Nanobody edits against a CopG family transcriptional regulator

The nanobody covers a mostly helical surface, with acidic side chains beside hydrophobic ones, on a CopG family transcriptional regulator from a Candidatus Lokiarchaeota archaeon. All structures and outcomes here come from computation, not experiment.

Target: MVEKEEETQKKRITVGLDDFDHKVVNKMAINRKLSLSEVVRTIVHQWIEYNPDLLKKNYDIDFKEITDELRQESYEISLDKSLKSFEKEIIKELPEFFELVESISTEDLADHFDVDTRVIKRIMFIHGKEIKKQGLNLKLKNNVIYKEMD

Starting nanobody: QVQLQESGGGLVQAGGSLRLTCALSERDSSIKALGWFRQPPGKEREFVASLSLRIPWTHYTDSVKGRFTISRDNAENTLYLQMNSLKTEDTAVYYCAAGKRIIGIRAEYFQYWGQGTQVTVSS

Structure prediction before any mutation:
């Protein structure tokens, strides 16, 4: 089993603690040789881990759904969202292509440009505004790309 | 490397017919479209017709629609151009071409070319 490296980026919030809570948290930090923020982070984590039923019943929060959202967000963030030169070239050719063809599968369009189908999906989902700048309103449904009339 | 060889050109009277044949020397799975271009005397090469090997798509330049038919015999690895109701303006050297994109009407999209066959239509 391969362990992942420690995550280096944390989301930050600023909270005020009353004097009692601050003294308790500070003493916990001293006892465990941790920073104040590390202690607060541990308390929040333990409360979340110990209360899955309360979170689901009272807040409609499901841990599986949160995990799936984080996985999707990490995937989208890890993708470079910049417009690549070769993607710009493909987008420039789309108006002429769709003058000749009314609809096409993502696989056949990828084959036309000799690219992976993920490139076509990226252009459609990430660079849709660049396509609209060319005067096209394209839709993807059931793995088929077509012009939308309206 | 695939080689393309045209045949079937010649002299014909206006209103007549010719069938051009293009033999491809080998199968190349990277070839996805086939087409015909022509070069009239003193003019640049122009698109005539093309078809896709991957999807049911054919396209003709306007001046030949209804008169010319592009077709393929996959078993013989051969492309055809049936030319009917020929006109003097159809006089040109006709070129067979093969490309790596699934459709195309621009010469830039075709990587392999034949040597050409002369078609001359007399009045």
């Amino acid at each position: 089993m391969v362990e992942k490296e420690e995550e280096t980026q944390k989301k930050r919030i600023t909270v005020g603690l009353d004097d009692f809570d601050h003294k308790v948290v500070n003493k916990m930090a001293i006892n465990r040789k941790l920073s104040l923020s590390e202690v607060v982070r541990t308390i929040v984590h333990q409360w979340i881990e110990y209360n899955p039923d309360l979170l689901k019943k009272n807040y409609d929060i499901d841990f599986k759904e949160i995990t799936d959202e984080l996985r999707q967000e990490s995937y989208e963030i890890s993708l470079d969202k910049s417009l690549k030169s070769f993607e710009k070239e493909i987008i420039k050719e789309l108006p002429e292509f769709f003058e000749l063809v009314e609809s096409i599968s993502t696989e056949d369009l990828a084959d036309h440009f000799d690219v992976d189908t993920r490139v076509i999906k990226r252009i459609m989902f990430i660079h849709g505004k660049e396509i609209k700048k060319q005067g096209l309103n394209l839709k993807l449904k059931n793995n088929v790309i077509y012009k939308e009339m309206d | 490397q695939v080689q393309l060889q045209e045949s079937g050109g010649g002299l014909v009277q206006a209103g007549g017919s010719l069938r051009l044949t293009c033999a491809l020397s080998e199968r190349d799975s990277s070839i996805k479209a086939l087409g015909w271009f022509r070069q009239p005397p003193g003019k640049e090469r122009e698109f005539v017709a093309s078809l896709s090997l991957r999807i049911p798509w054919t396209h003709y330049t306007d001046s030949v629609k209804g008169r010319f038919t592009i077709s393929r015999d996959n078993a013989e690895n051969t492309l055809y151009l049936q030319m009917n109701s020929l006109k003097t303006e159809d006089t040109a050297v006709y070129y067979c071409a093969a490309g790596k994109r699934i459709i195309g009407i621009r010469a830039e999209y075709f990587q392999y070319w034949g040597q050409g066959t002369q078609v001359t239509v007399s009045s």

Numbering runs sequentially along each chain, not by an antibody scheme. The covered surface includes the target's E93, E96, F97, L100, D108, D111, H112 and F113. Every edit is made to the binder and judged against the working design, the best so far, which is initially the starting nanobody.

1. R101E and I102G change CDR3, where R101 forms a salt bridge with target E93 and rests against H112 and F113, while I102 contacts target D108, D111 and H112. The variant's predicted affinity comes out behind the working design's. No reliable pose emerges. An acid near E93 and the loss of a hydrophobic side chain may both contribute.

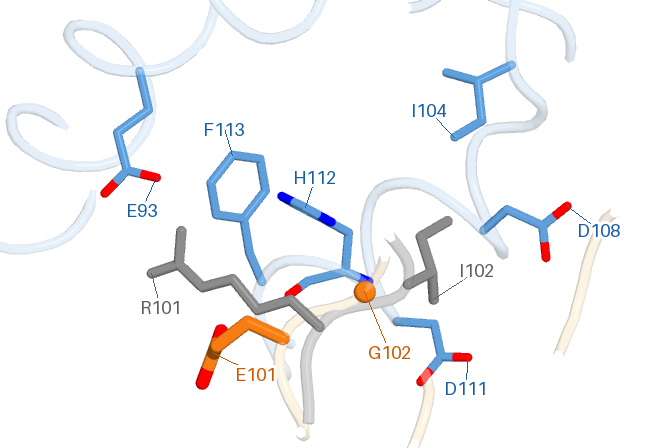
R101E and I102G laid onto the earlier pose near target E93, D111 and H112, with old side chains gray, new ones orange and target residues blue. Dashes in these pictures mark polar contacts in a single prediction; only those that persist from model to model count as bonds in the text.

2. I103L and R106K alter CDR3 residues that respectively touch target F97 and L100 and pair with target E96. Our model suggests that these edits enhance recognition of the target. K106 keeps the salt bridge, and L103 adds contact with target H112, possibly a closer fit, though neither edit is isolated. Both enter the working design.

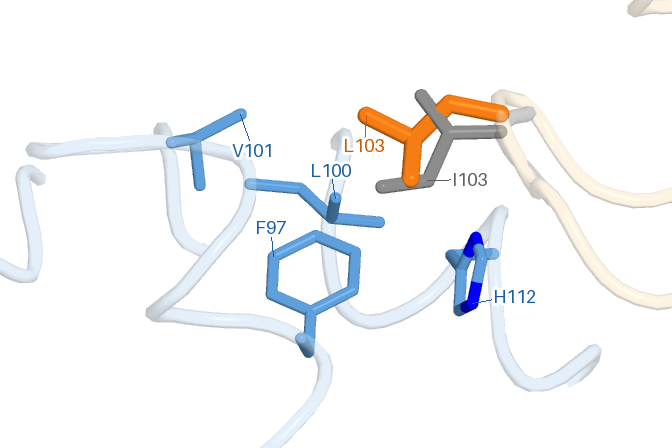
I103L beside target F97, L100, V101 and H112.

3. K106P replaces the lysine paired with target E96. With it, the binder is predicted to grip the target far worse. The model finds no dependable placement; proline removes the charge and may also distort CDR3.

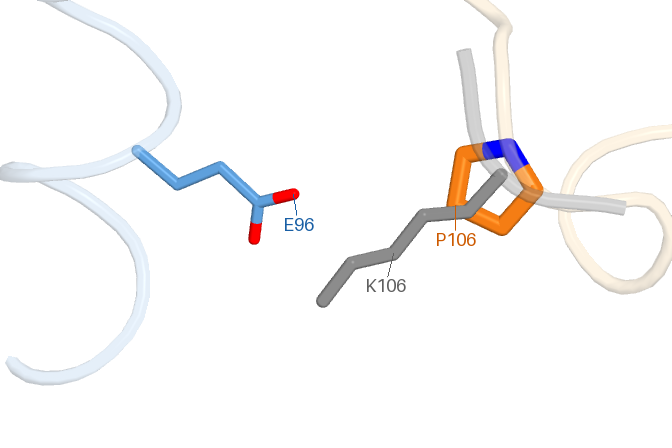
K106P beside target E96.

4. R54E reverses the charge of a CDR2 arginine that bridges to target D108 and D111. Introducing it sharply lowers predicted affinity. The pose is uncertain, but repulsion from the two aspartates is a plausible cause.

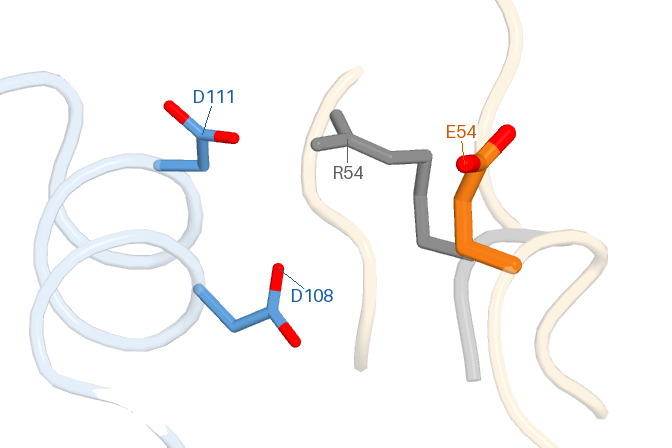
R54E beside target D108 and D111.

5. R54Y puts a neutral aromatic in place of the same arginine, the partner of target D108 and D111. This is computed to be a strongly affinity-reducing change. Again no pose is trustworthy, and the result suggests that merely avoiding negative charge here is not enough.

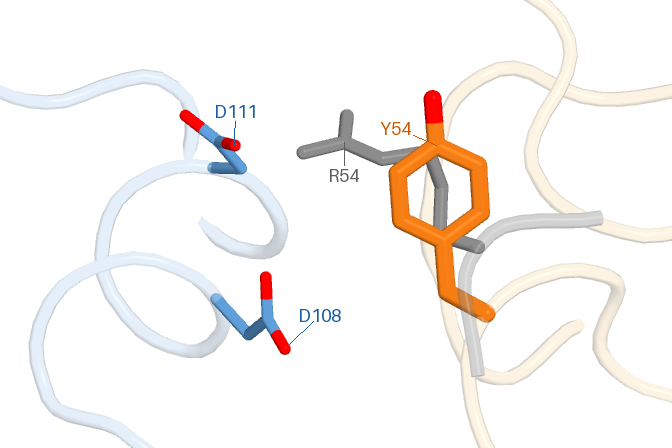
R54Y beside target D108 and D111.

6. I105S exchanges a CDR3 isoleucine lying against target L100 for a small polar residue. With serine present, the binder's hold is expected to tighten. S105 only grazes L100. Elsewhere, binder Y109 loses its hydrogen bond to target E93, and binder E108 approaches the like-charged target E96. These contacts do not explain the gain. The edit is carried forward.

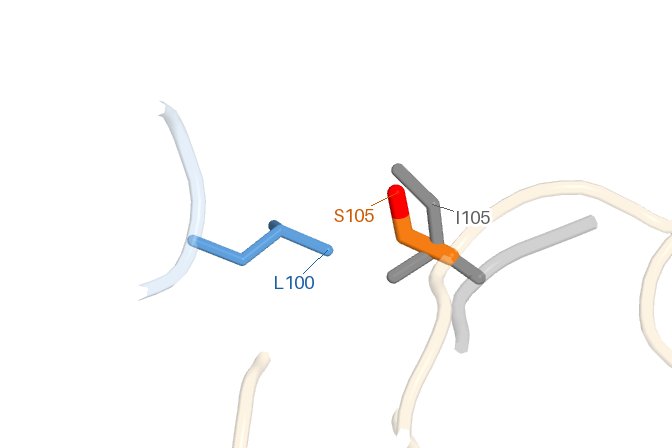
I105S beside target L100.

7. R101S removes the arginine that meets target E93, H112 and F113, while L103Y enlarges the residue touching target F97, L100 and H112. Modelled affinity falls far behind that of the working design. The new contacts cannot be assigned; a lost salt bridge, crowding by tyrosine, or both could be responsible.

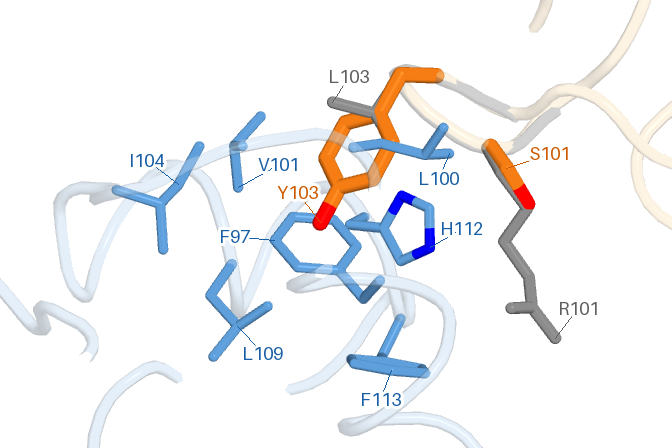
R101S and L103Y laid onto the earlier pose near target F97, L100, H112 and F113.

8. R101N replaces the partner of target E93 with a short amide, and I102L reshapes the side chain against target D108, D111 and H112. Our model suggests that the pair greatly hinders recognition. No convincing complex results, perhaps because charge and shape are disturbed together.

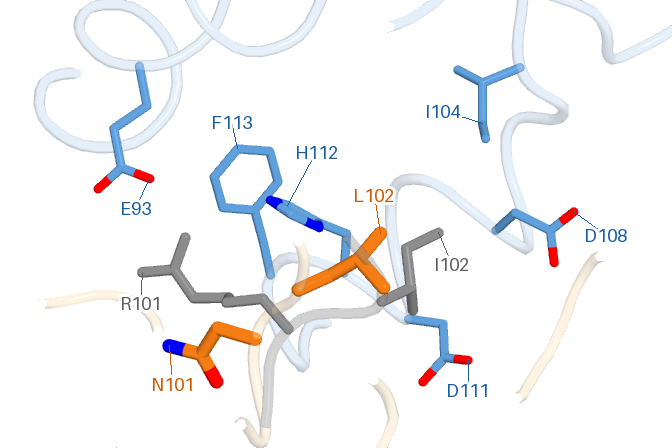
R101N and I102L laid onto the earlier pose near target E93, D108, D111 and H112.

9. R54F replaces the arginine now bridging only to target D111, and Y109R replaces a CDR3 tyrosine now hydrogen-bonded to target E96. With both, the binder's predicted grip is far worse. The pose is unresolved. Earlier results at position 54 cast suspicion on R54F, but this design cannot separate the edits.

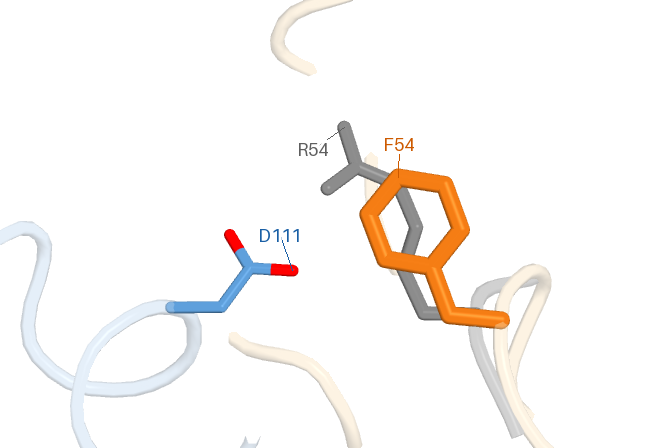
R54F laid onto the earlier pose beside target D111.

10. R54K keeps the positive charge of the arginine paired with target D111. Introducing it lowers computed affinity. Lysine scarcely reaches D111, suggesting that the salt bridge needs arginine's length and broad guanidinium group.

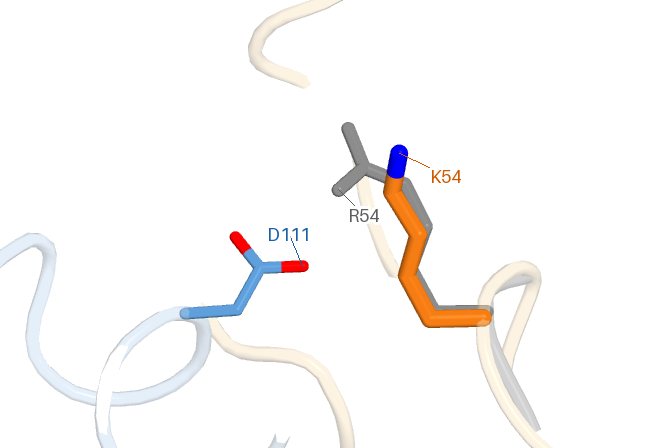
R54K beside target D111.

11. R101I substitutes a branched hydrophobic residue for the arginine contacting target E93, H112 and F113. The change is predicted to reduce affinity greatly. Although it yields no reliable pose, this single edit points to the value of R101 itself, probably because arginine supplies both charge and a long packing surface.

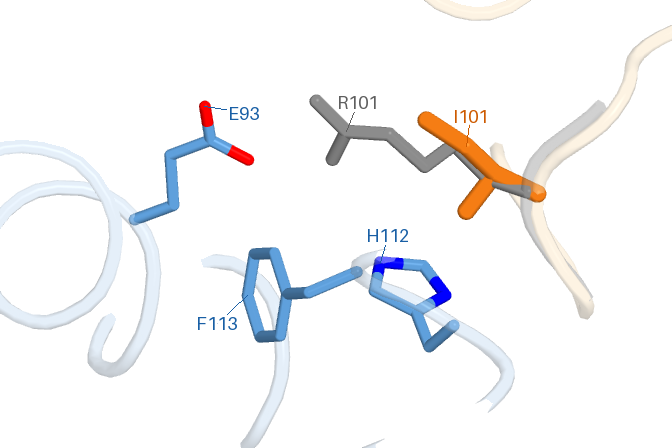
R101I laid onto the earlier pose near target E93, H112 and F113.

12. I102L, now alone, changes the residue that lies against target D108, D111 and H112 and makes a backbone hydrogen bond to H112. With leucine present, the hold is expected to loosen greatly. That bond survives, and binder L103 gains another to H112, but L102 loses D111 and binder I55 loses D108. Isoleucine's branching close to the backbone apparently suits this spot.

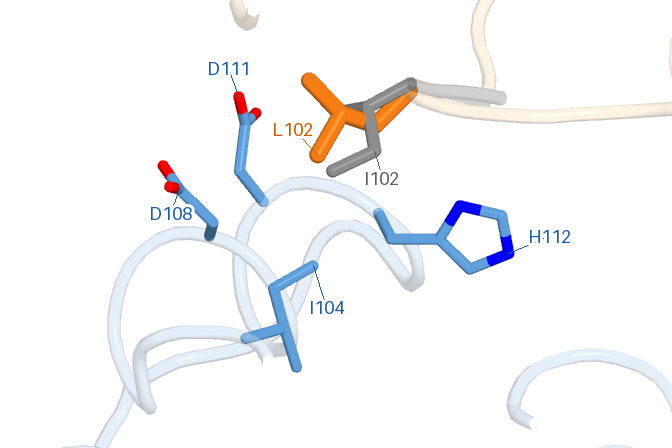
I102L beside target I104, D108, D111 and H112.

13. I55G, I102T and L103P alter three packing residues: I55 in CDR2 meets target D108, I102 meets target D108, D111 and H112, and L103 meets target F97, L100 and H112. Predicted affinity comes out far behind. The binder has no settled position, plausibly because hydrophobic surface is lost while proline constrains the loop.

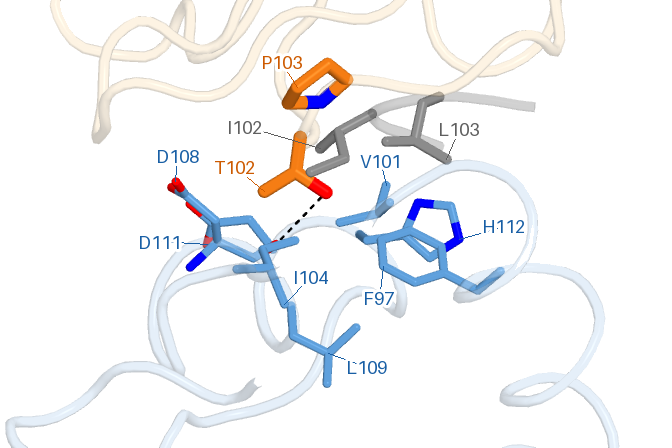
I102T and L103P near target F97, D108, D111 and H112.

14. Y109R, by itself, replaces the tyrosine that touches and hydrogen-bonds to target E96. Our model suggests that it enhances recognition. R109 forms salt bridges with both target E93 and E96, which seems to outweigh binder K106 losing its bridge to E96 and binder R101 losing contact with target F113. The edit joins the working design, and further implicates R54F in design 9.

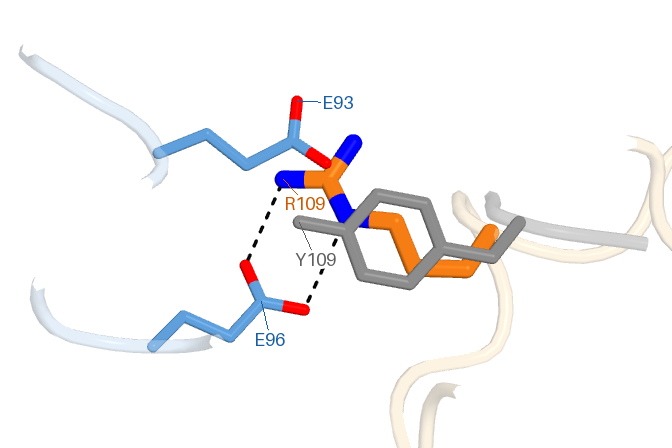
Y109R beside target E93 and E96.

15. K100R, L103I and G104A all fall in CDR3, where K100 grazes target H112, L103 contacts target F97, L100 and H112, and G104 brushes target L100. With these edits, the binder is predicted to grip better. I103 trades H112 for target V101, R100 lightly touches target H112 and D114, A104 remains marginal, and binder R101 regains target F113. The loop may sit better, though no single edit can be credited. All three are kept.

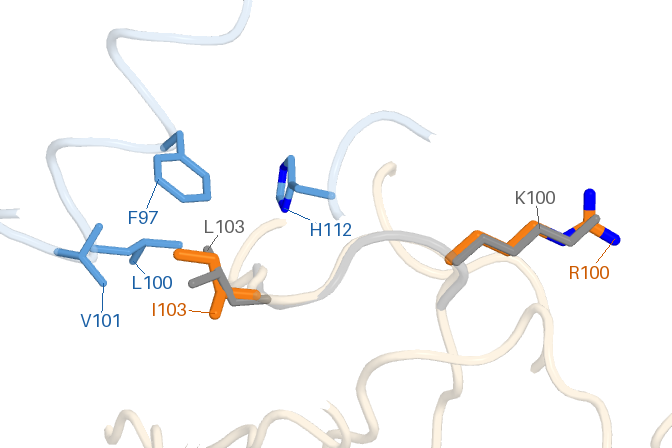
K100R and L103I near target F97, L100, V101 and H112.

16. R101Y and I102T replace the arginine against target E93, H112 and F113 and the isoleucine against target D108, D111 and H112. Introducing them steeply lowers modelled affinity. No pose is dependable. Tyrosine cannot form the salt bridge, and threonine, though similarly branched, may be too small or polar to replace isoleucine.

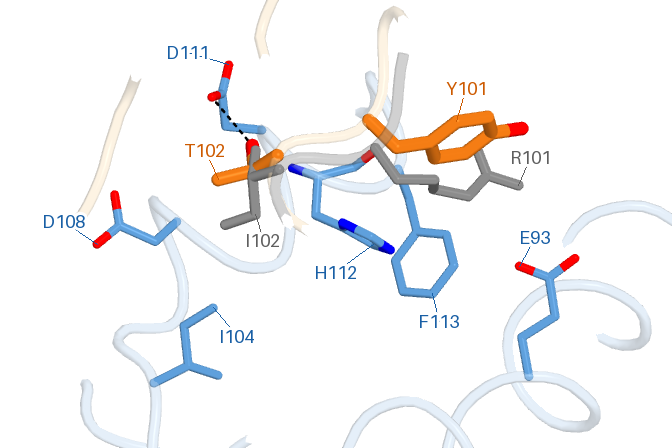
R101Y and I102T near target E93, D108, D111, H112 and F113.

Design 15 is the best overall and is predicted to bind far better than the start. It carries K100R, G104A, I105S, R106K and Y109R, with position 103 back to isoleucine.

Final nanobody: QVQLQESGGGLVQAGGSLRLTCALSERDSSIKALGWFRQPPGKEREFVASLSLRIPWTHYTDSVKGRFTISRDNAENTLYLQMNSLKTEDTAVYYCAAGRRIIASKAERFQYWGQGTQVTVSS

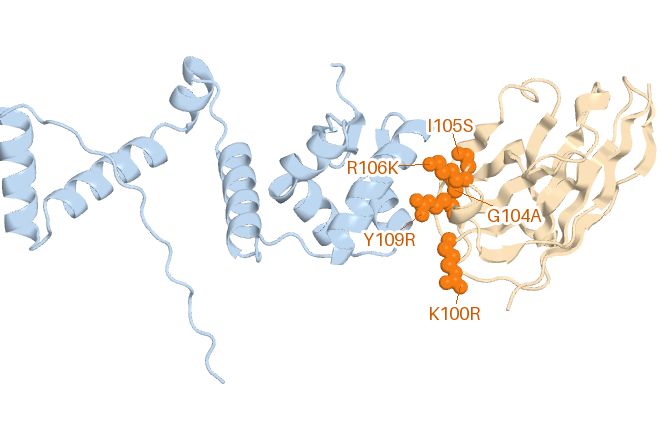
The final complex, with the target pale blue, the binder pale orange and side chains that differ from the start as orange spheres.

The predictions favor arginines facing the target's acids, around an aliphatic center. Binder R54 pairs with target D111, R101 with target E93, and R109 with target E93 and E96. Binder position 102 favors isoleucine against target D108, D111 and H112, while 103 accepts isoleucine or leucine against target F97 and L100. At 105, serine fares better than isoleucine. Binder K32 also bridges to target D111 and D114, binder I55 meets target D108, and binder W57 and H59 cover target L100, though none is tested individually.

The predictions argue against replacing R54, even with lysine, giving up R101, or swapping I102 for leucine. They also disfavor proline at 106 and, less certainly because other edits accompany them, proline or tyrosine at 103.